Design review of an antibody Fv against a Sphingomonas S4 domain protein

The target is an RNA-binding S4 domain-containing protein from Sphingomonas.

Target sequence: MSETIRIDKFLWFIRLARTRGLAQDIVAAGRMRVTGRIVERAHTAVRVGDVLTFPMHGRVRVIRVEMIPTRRGPAVEARACYTDLSPAPVPEGDHRDADLNGQA

Starting Fv, numbered sequentially along its heavy (H:) and light (L:) chains: VH: QVQLQESGPGLVKPSETLSLTCTVSGFSVSSYLLHWVRQAPGKGLEWLGVIEVNGKTRYNTPFTSRLTISVDTSKNQFSLKLSSVTAADTAVYYCARFDPGALDHWGQGTLVTVSS VL: EIVLTQSPDFQSVTPKEKVTITCRASQTVRYNLHWYQQKPDQSPKLLIKHISQLQSGIPSRFSGSGSGTDFTLTINSLEAEDAATYYCQQDSYGRYTFGQGTKLEIK

A model of the two together, with the target as the first chain:
Amino acid sequence: MSETIRIDKFLWFIRLARTRGLAQDIVAAGRMRVTGRIVERAHTAVRVGDVLTFPMHGRVRVIRVEMIPTRRGPAVEARACYTDLSPAPVPEGDHRDADLNGQA
Amino acid sequence: QVQLQESGPGLVKPSETLSLTCTVSGFSVSSYLLHWVRQAPGKGLEWLGVIEVNGKTRYNTPFTSRLTISVDTSKNQFSLKLSSVTAADTAVYYCARFDPGALDHWGQGTLVTVSS
Amino acid sequence: EIVLTQSPDFQSVTPKEKVTITCRASQTVRYNLHWYQQKPDQSPKLLIKHISQLQSGIPSRFSGSGSGTDFTLTINSLEAEDAATYYCQQDSYGRYTFGQGTKLEIK
Repeated sequence: MSETIRIDKFLWFIRLARTRGLAQDIVAAGRMRVTGRIVERAHTAVRVGDVLTFPMHGRVRVIRVEMIPTRRGPAVEARACYTDLSPAPVPEGDHRDADLNGQA
Repeated sequence: QVQLQESGPGLVKPSETLSLTCTVSGFSVSSYLLHWVRQAPGKGLEWLGVIEVNGKTRYNTPFTSRLTISVDTSKNQFSLKLSSVTAADTAVYYCARFDPGALDHWGQGTLVTVSS
Repeated sequence: EIVLTQSPDFQSVTPKEKVTITCRASQTVRYNLHWYQQKPDQSPKLLIKHISQLQSGIPSRFSGSGSGTDFTLTINSLEAEDAATYYCQQDSYGRYTFGQGTKLEIK
């Protein structure tokens, strides 16, 4: 069986959510996708290779899961768990639709 | 400044264990996903496996019973052991670092020949 | 298992011409498609990650495109030093596979 982790625990362990409650709120908002599918349940399984897409702080976050964490560890450990594929913020005064940088 | 270097015996007898070490500089082995890839003479690249920051490993399916990847943080090295080798295991062996999102740095490769 | 099939296997090309190499995946790969260059007796070198992100120090004549299952590496105005074997690679679902390679030679 492939190793998995609950999506709410994953977001908390990799330090994208400061608390597990915030991670649960992000999932419950219903705008998260796991490998293109919308998910609303905090216990949705996440595995290596999944792509998570979700809004956070007014921006679309896109991340790819690289390893399954076993704890909320130091920042270097958290960064090793995912690759950030999010669109870069558009500089002030030259705003373009960032979705046009979208890929795949 | 990021460098990886493979080392180990270039000749291994059939049925024995192939053992290689990758020595790295410019980064810590404890901070990155680390891979082994090989290339048989005249053939393409074949992924062998990866060791994760927490010490867990993932191996390509044909190698799960024969392959061991390990890390030695005190020496800033990681290693490959492949047991029960045959002539089919003759290849150039590469170590590589995964970051950010691809195999961004590779060692120079070392040829290992399996021959009586 | 995701299989990557490159076309062509081999191509003899004239300098300054445009070269296109394709990579077809057996399943959707999303962002997780990368391109490597390997010159004779050298290790592979990352050219392009995540379909189209050109790596630092790689000439702008290289570009990548595609989506889903169909991907392309393009060399606009080939240089003699571009003679090499090119590999696509995917890492979806934590499994790493390479295409069989495309060898470019200069006429």

All structures and binding outcomes here come from computation, not from measurement.

The first candidate takes the starting Fv as its template and changes H:Lys56, which forms a salt bridge with target Glu3, to Ala. Predicted affinity is lower, and the lysine stays. The variant cannot be placed reliably on the target, probably because alanine offers the glutamate no charged partner.

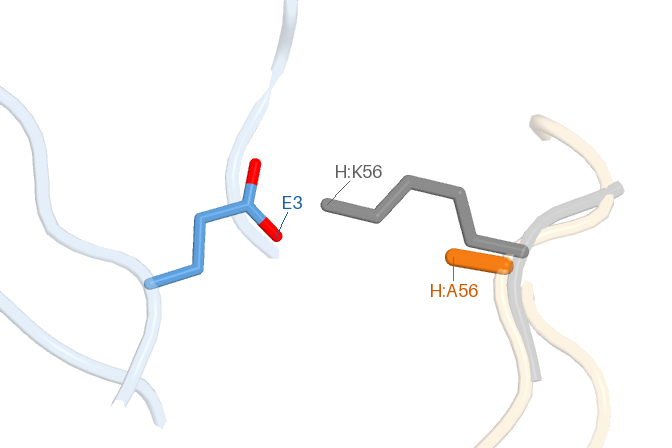
H:Lys56 to Ala, overlaid on the template's pose near target Glu3, with the old side chain gray, the new one orange and target residues blue. The close-ups each come from a single predicted structure, whose polar contacts are dashed; the text goes by what most predictions agree on, which may be fewer bonds.

The second candidate changes L:Ser92, which only grazes target Arg64, to Glu. This is predicted to boost binding greatly, and it becomes the template. The backbone of L:Glu92 hydrogen-bonds to Arg64, while neighboring L:Asp91 now lies near the like-charged target Glu66. Extra negative charge may suit the arginine's surroundings, although no new salt bridge appears.

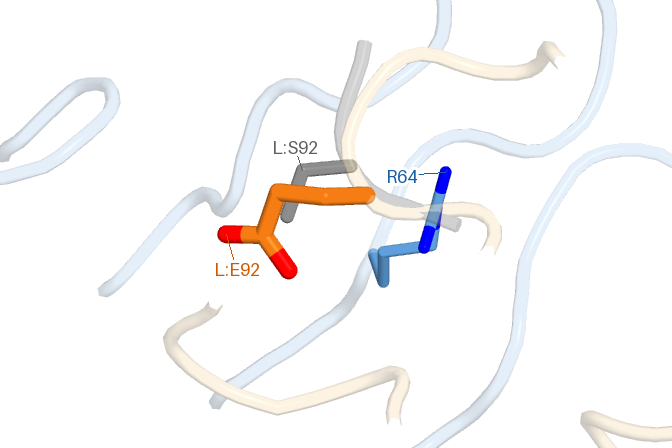
L:Ser92 to Glu, beside target Arg64.

Next, H:Leu33, which rests against target Glu66 and Met67, is changed to Ala. Predicted affinity is much lower, so the leucine is retained. No dependable binding arrangement emerges, suggesting that a methyl group is too small to fill the space against these residues.

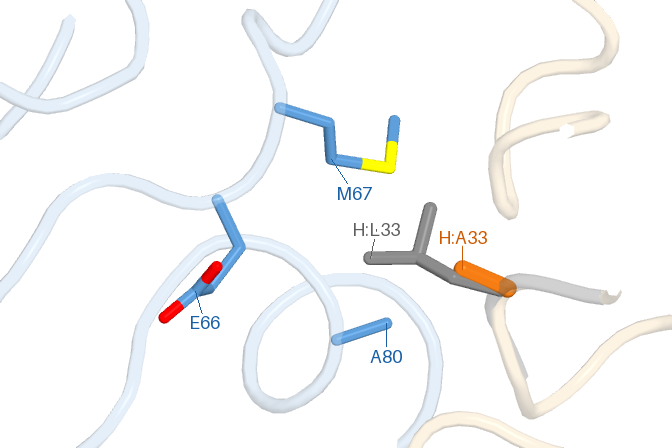
H:Leu33 to Ala, overlaid on the template's pose near target Glu66, Met67 and Ala80.

The fourth candidate combines H:Val53 to Ile with L:Tyr31 to Thr. The valine contacts target Met67 and Glu77, and the tyrosine lies against target Val51 and Leu85. Together the changes are predicted to diminish binding sharply, and the pair is set aside. The modelled complex is uncertain. Removing an aromatic ring from two hydrophobic residues is a plausible cause, but neither change is tested alone.

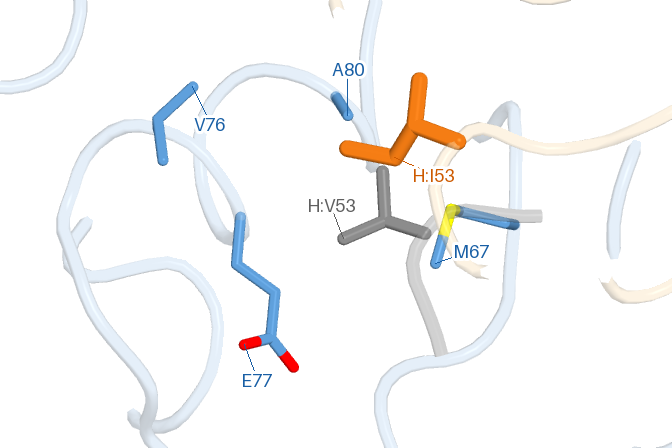
H:Val53 to Ile, with target Met67, Val76, Glu77 and Ala80.

The fifth candidate changes H:Arg58 to Lys and L:Asp91 to Phe. The arginine hydrogen-bonds to the backbone of target Glu66, while the aspartate holds target Arg64 through a salt bridge and a backbone hydrogen bond. Predicted affinity is far lower, and the template stands. The Fv finds no convincing position on the target. Phenylalanine cannot pair with a charge, and lysine may fall short of arginine's hydrogen bond, so either could be responsible.

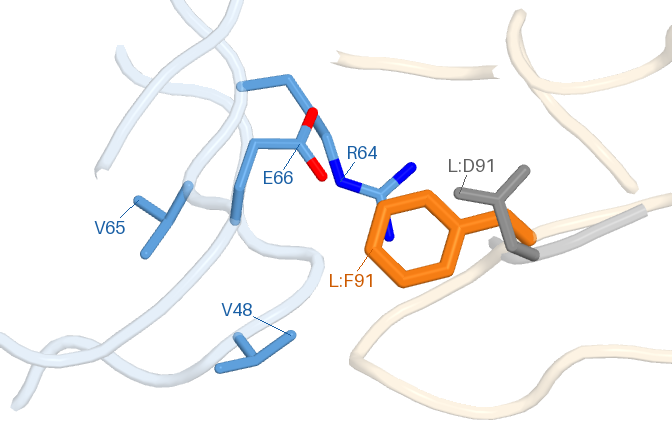
L:Asp91 to Phe, overlaid on the template's pose near target Val48, Arg64, Val65 and Glu66.

The sixth candidate pairs H:Val53 to Ile with L:Asn32 to Ser. The valine touches target Met67 and Glu77, and the asparagine both leans on and hydrogen-bonds to target Arg64. Predicted affinity is higher, and both changes enter the template. H:Ile53 keeps the valine's contacts and reaches target Ala80, L:Ser32 preserves the hydrogen bond, and L:Arg30 gains one to the backbone of target Thr35. Fuller hydrophobic packing may help, though the credit cannot be divided. Since isoleucine is accepted here, L:Tyr31 to Thr becomes the likelier culprit in the fourth candidate.

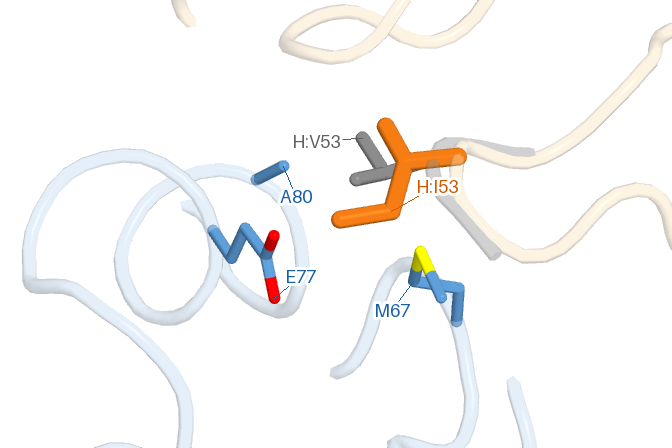
H:Val53 to Ile, with target Met67, Glu77 and Ala80.

The seventh candidate changes H:Ile53 to Val and L:Glu92 to Asn. The isoleucine contacts target Met67, Glu77 and Ala80, and the glutamate's backbone bonds to target Arg64. The combination is predicted to diminish binding greatly and is not kept. Valine touches only Met67, asparagine scarcely reaches Arg64, and L:Arg30 loses its bond to target Thr35. These losses apparently outweigh a new contact between L:Tyr31 and target Val62.

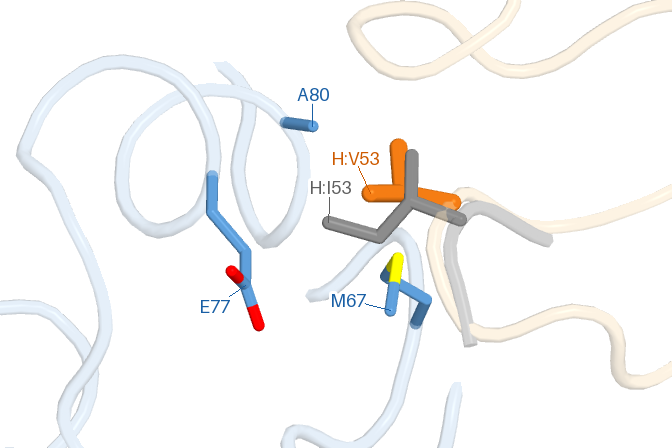
H:Ile53 to Val, with target Met67, Glu77 and Ala80.

In the eighth candidate, L:Arg30, which lies against target Thr35 and hydrogen-bonds to its backbone, is changed to Thr. Predicted affinity is lower, so the arginine remains. The new residue makes no consistent contact with the target, presumably because it is too short to span the gap.

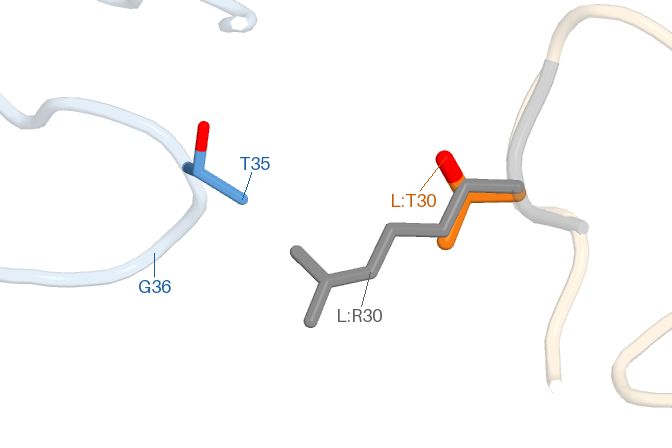
L:Arg30 to Thr, with target Thr35 and Gly36.

The ninth candidate changes L:Asp91 to Tyr. The aspartate makes its salt bridge and backbone hydrogen bond to target Arg64, but also sits close to the negative target Glu66. Predicted affinity is much lower, and the change is dropped. No reliable complex is modelled. As with phenylalanine earlier, a bulky neutral ring replaces the acid, and lost charge pairing or crowding probably costs more than any relief from repulsion gains.

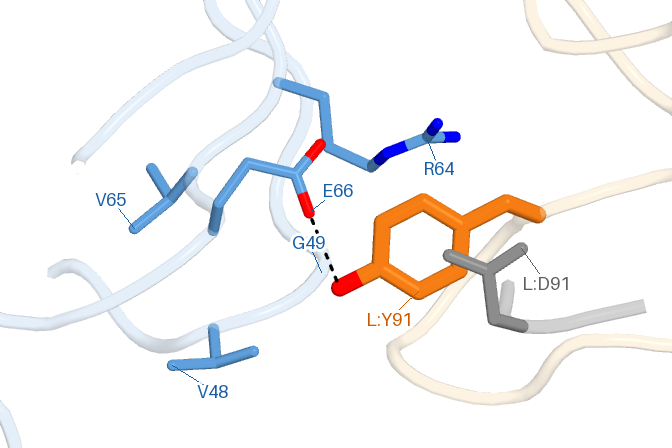
L:Asp91 to Tyr, with target Val48, Gly49, Arg64, Val65 and Glu66.

The tenth candidate joins H:Phe98 to Ile with L:Ser32 to Gly. The phenylalanine rests against target Glu66, and the serine hydrogen-bonds to target Arg64. These changes are predicted to diminish binding substantially, leaving the template as it is. Isoleucine only brushes Glu66, and glycine has no stable contact. Either loss could explain the result, which comes even though L:Asp91 is no longer close to Glu66.

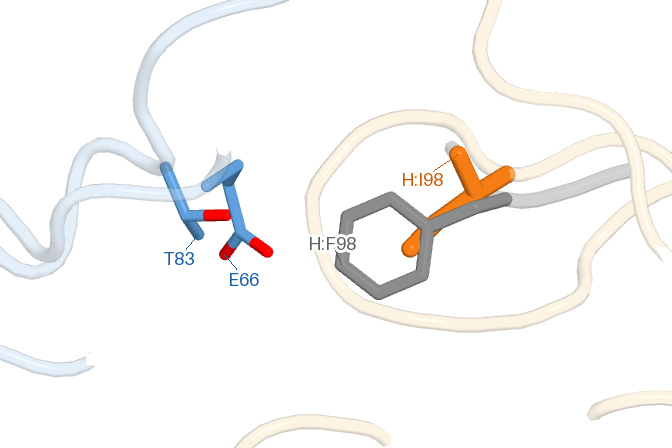
H:Phe98 to Ile, with target Glu66 and Thr83.

The eleventh candidate changes L:Tyr31 to Phe and L:Gly94 to Tyr. The original tyrosine covers target Val51 and Leu85, while the glycine lightly touches target Val48 and Arg64. Predicted affinity is far lower, and neither change is adopted. The binding geometry is unresolved. A large ring may not fit where glycine sat, although loss of the L:Tyr31 hydroxyl could also matter.

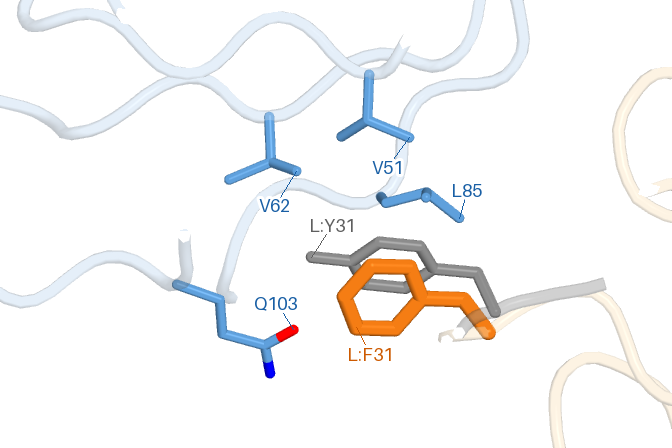
L:Tyr31 to Phe, overlaid on the template's pose near target Val51, Val62, Leu85 and Gln103.

In the twelfth candidate, H:Phe98, whose side chain meets target Glu66, is changed to Arg. This is predicted to diminish binding sharply, so phenylalanine stays. The arginine keeps that contact and adds a salt bridge to Glu66, but it also brings positive charge close to target Arg64. The hydrogen bonds from L:Glu92 to Arg64 and from L:Arg30 to target Thr35 disappear. Repulsion and the disturbed light chain contacts seem to outweigh the new charge pair.

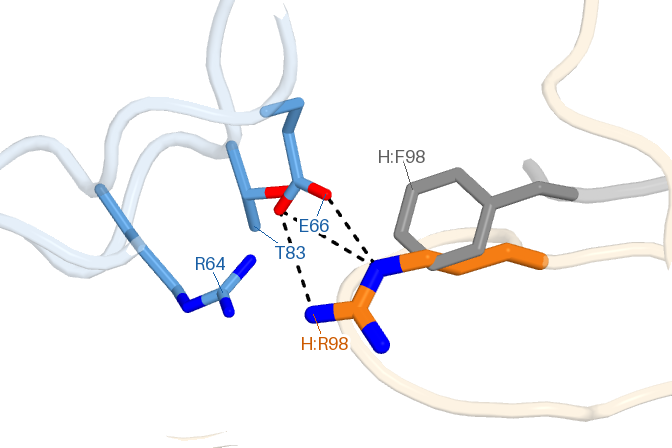
H:Phe98 to Arg, with target Arg64, Glu66 and Thr83.

The thirteenth candidate changes H:Pro100 to Asn and L:Tyr93 to Trp. The proline has marginal contact with target Thr83, as does the tyrosine with target Val48, Gly49 and Arg64. Predicted affinity is higher, and this becomes the template. L:Trp93 settles against target Met1, Thr35 and Gly49, whereas H:Asn100 still only grazes Thr83. The contacts suggest that the broader ring helps, but its effect is not isolated.

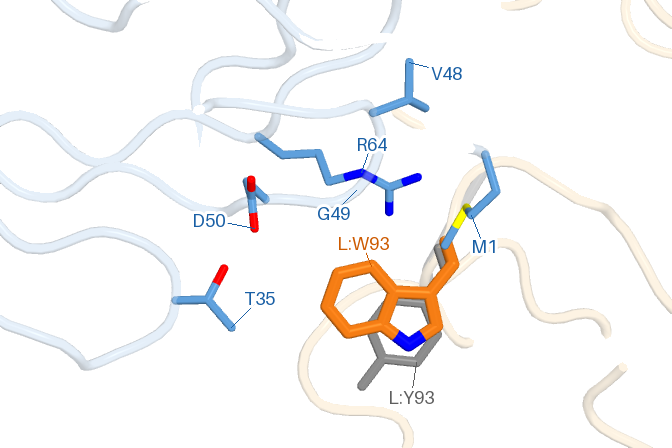
L:Tyr93 to Trp, with target Met1, Thr35, Val48, Gly49, Asp50 and Arg64.

The fourteenth candidate changes H:Gly101 to Ala and L:Trp93 to Phe. The glycine's backbone hydrogen-bonds to target Thr83, and the tryptophan contacts target Met1, Thr35 and Gly49. With much lower predicted affinity, it does not replace the template. Alanine loses the hydrogen bond, and phenylalanine merely skims target Val48, Gly49 and Arg64. New bonds to the target backbone, from H:Lys56 to Ile68 and from H:Asn100 to Arg79 and Tyr82, apparently cannot compensate. The smaller ring, a loop reshaped by alanine, or both may be the cause.

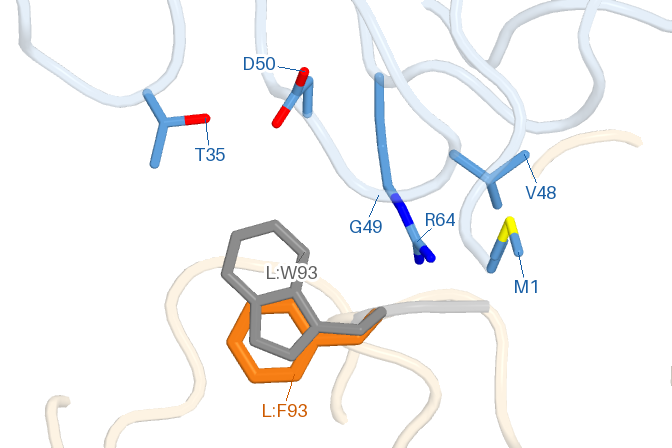
L:Trp93 to Phe, with target Met1, Thr35, Val48, Gly49, Asp50 and Arg64.

The fifteenth candidate changes H:Phe98, still resting against target Glu66, to Gln. Predicted affinity is lower, and the template is unchanged. Glutamine trades the packing for a hydrogen bond to Glu66. Taken with the isoleucine and arginine variants, this suggests that a broad aromatic surface suits the site better than a polar partner for the glutamate.

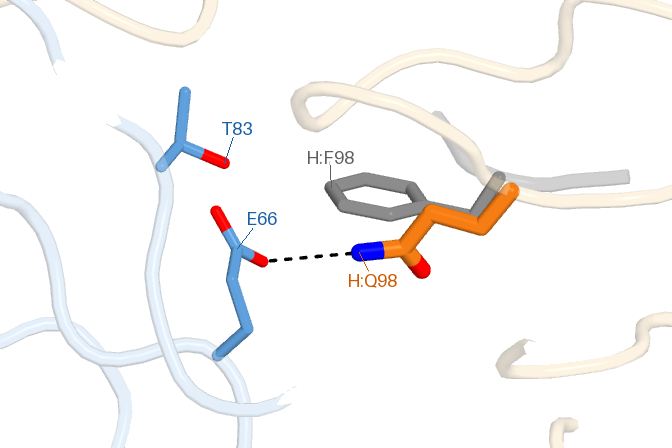
H:Phe98 to Gln, with target Glu66 and Thr83.

The best design overall is the thirteenth candidate, whose interface is confidently modelled and whose predicted affinity is far higher than that of the starting Fv. It carries H:Val53 to Ile, H:Pro100 to Asn, L:Asn32 to Ser, L:Ser92 to Glu and L:Tyr93 to Trp.

Final sequence: VH: QVQLQESGPGLVKPSETLSLTCTVSGFSVSSYLLHWVRQAPGKGLEWLGVIEINGKTRYNTPFTSRLTISVDTSKNQFSLKLSSVTAADTAVYYCARFDNGALDHWGQGTLVTVSS VL: EIVLTQSPDFQSVTPKEKVTITCRASQTVRYSLHWYQQKPDQSPKLLIKHISQLQSGIPSRFSGSGSGTDFTLTINSLEAEDAATYYCQQDEWGRYTFGQGTKLEIK

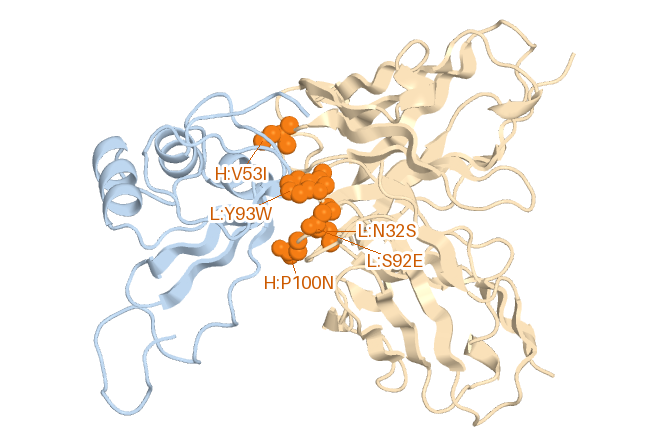
The final complex, with the target pale blue, the binder pale orange and side chains that differ from the start as orange spheres.

The predictions favor a binder centered on target Arg64, Glu66 and Met67. Around Arg64 they prefer an acid at L:91 and a small hydrogen-bonding residue at L:32. They also favor Glu at L:92, the only change predicted to boost binding on its own, although its backbone bond is not among the final design's main contacts. Glu66 and Met67 are best met by substantial hydrophobic side chains, namely H:Leu33, H:Ile53 and H:Phe98, with H:Arg58 bonding to the target backbone and H:Glu52 and H:Asn54 adding untested contacts.

Farther out, the predictions favor aromatic rings, with L:Tyr31 over target Val51 and Leu85 and L:Trp93 against target Met1, Thr35 and Gly49. Long basic residues are preferred at H:56, opposite target Glu3, and at L:30. Glycine is the safer choice at H:101 and L:94, though this evidence, like that for L:31, L:32, L:93, H:53 and H:58, comes only from paired changes. The results argue against trimming the packing residues, placing a ring at L:91, or exchanging H:Phe98 for a polar residue, especially one that puts positive charge beside target Arg64.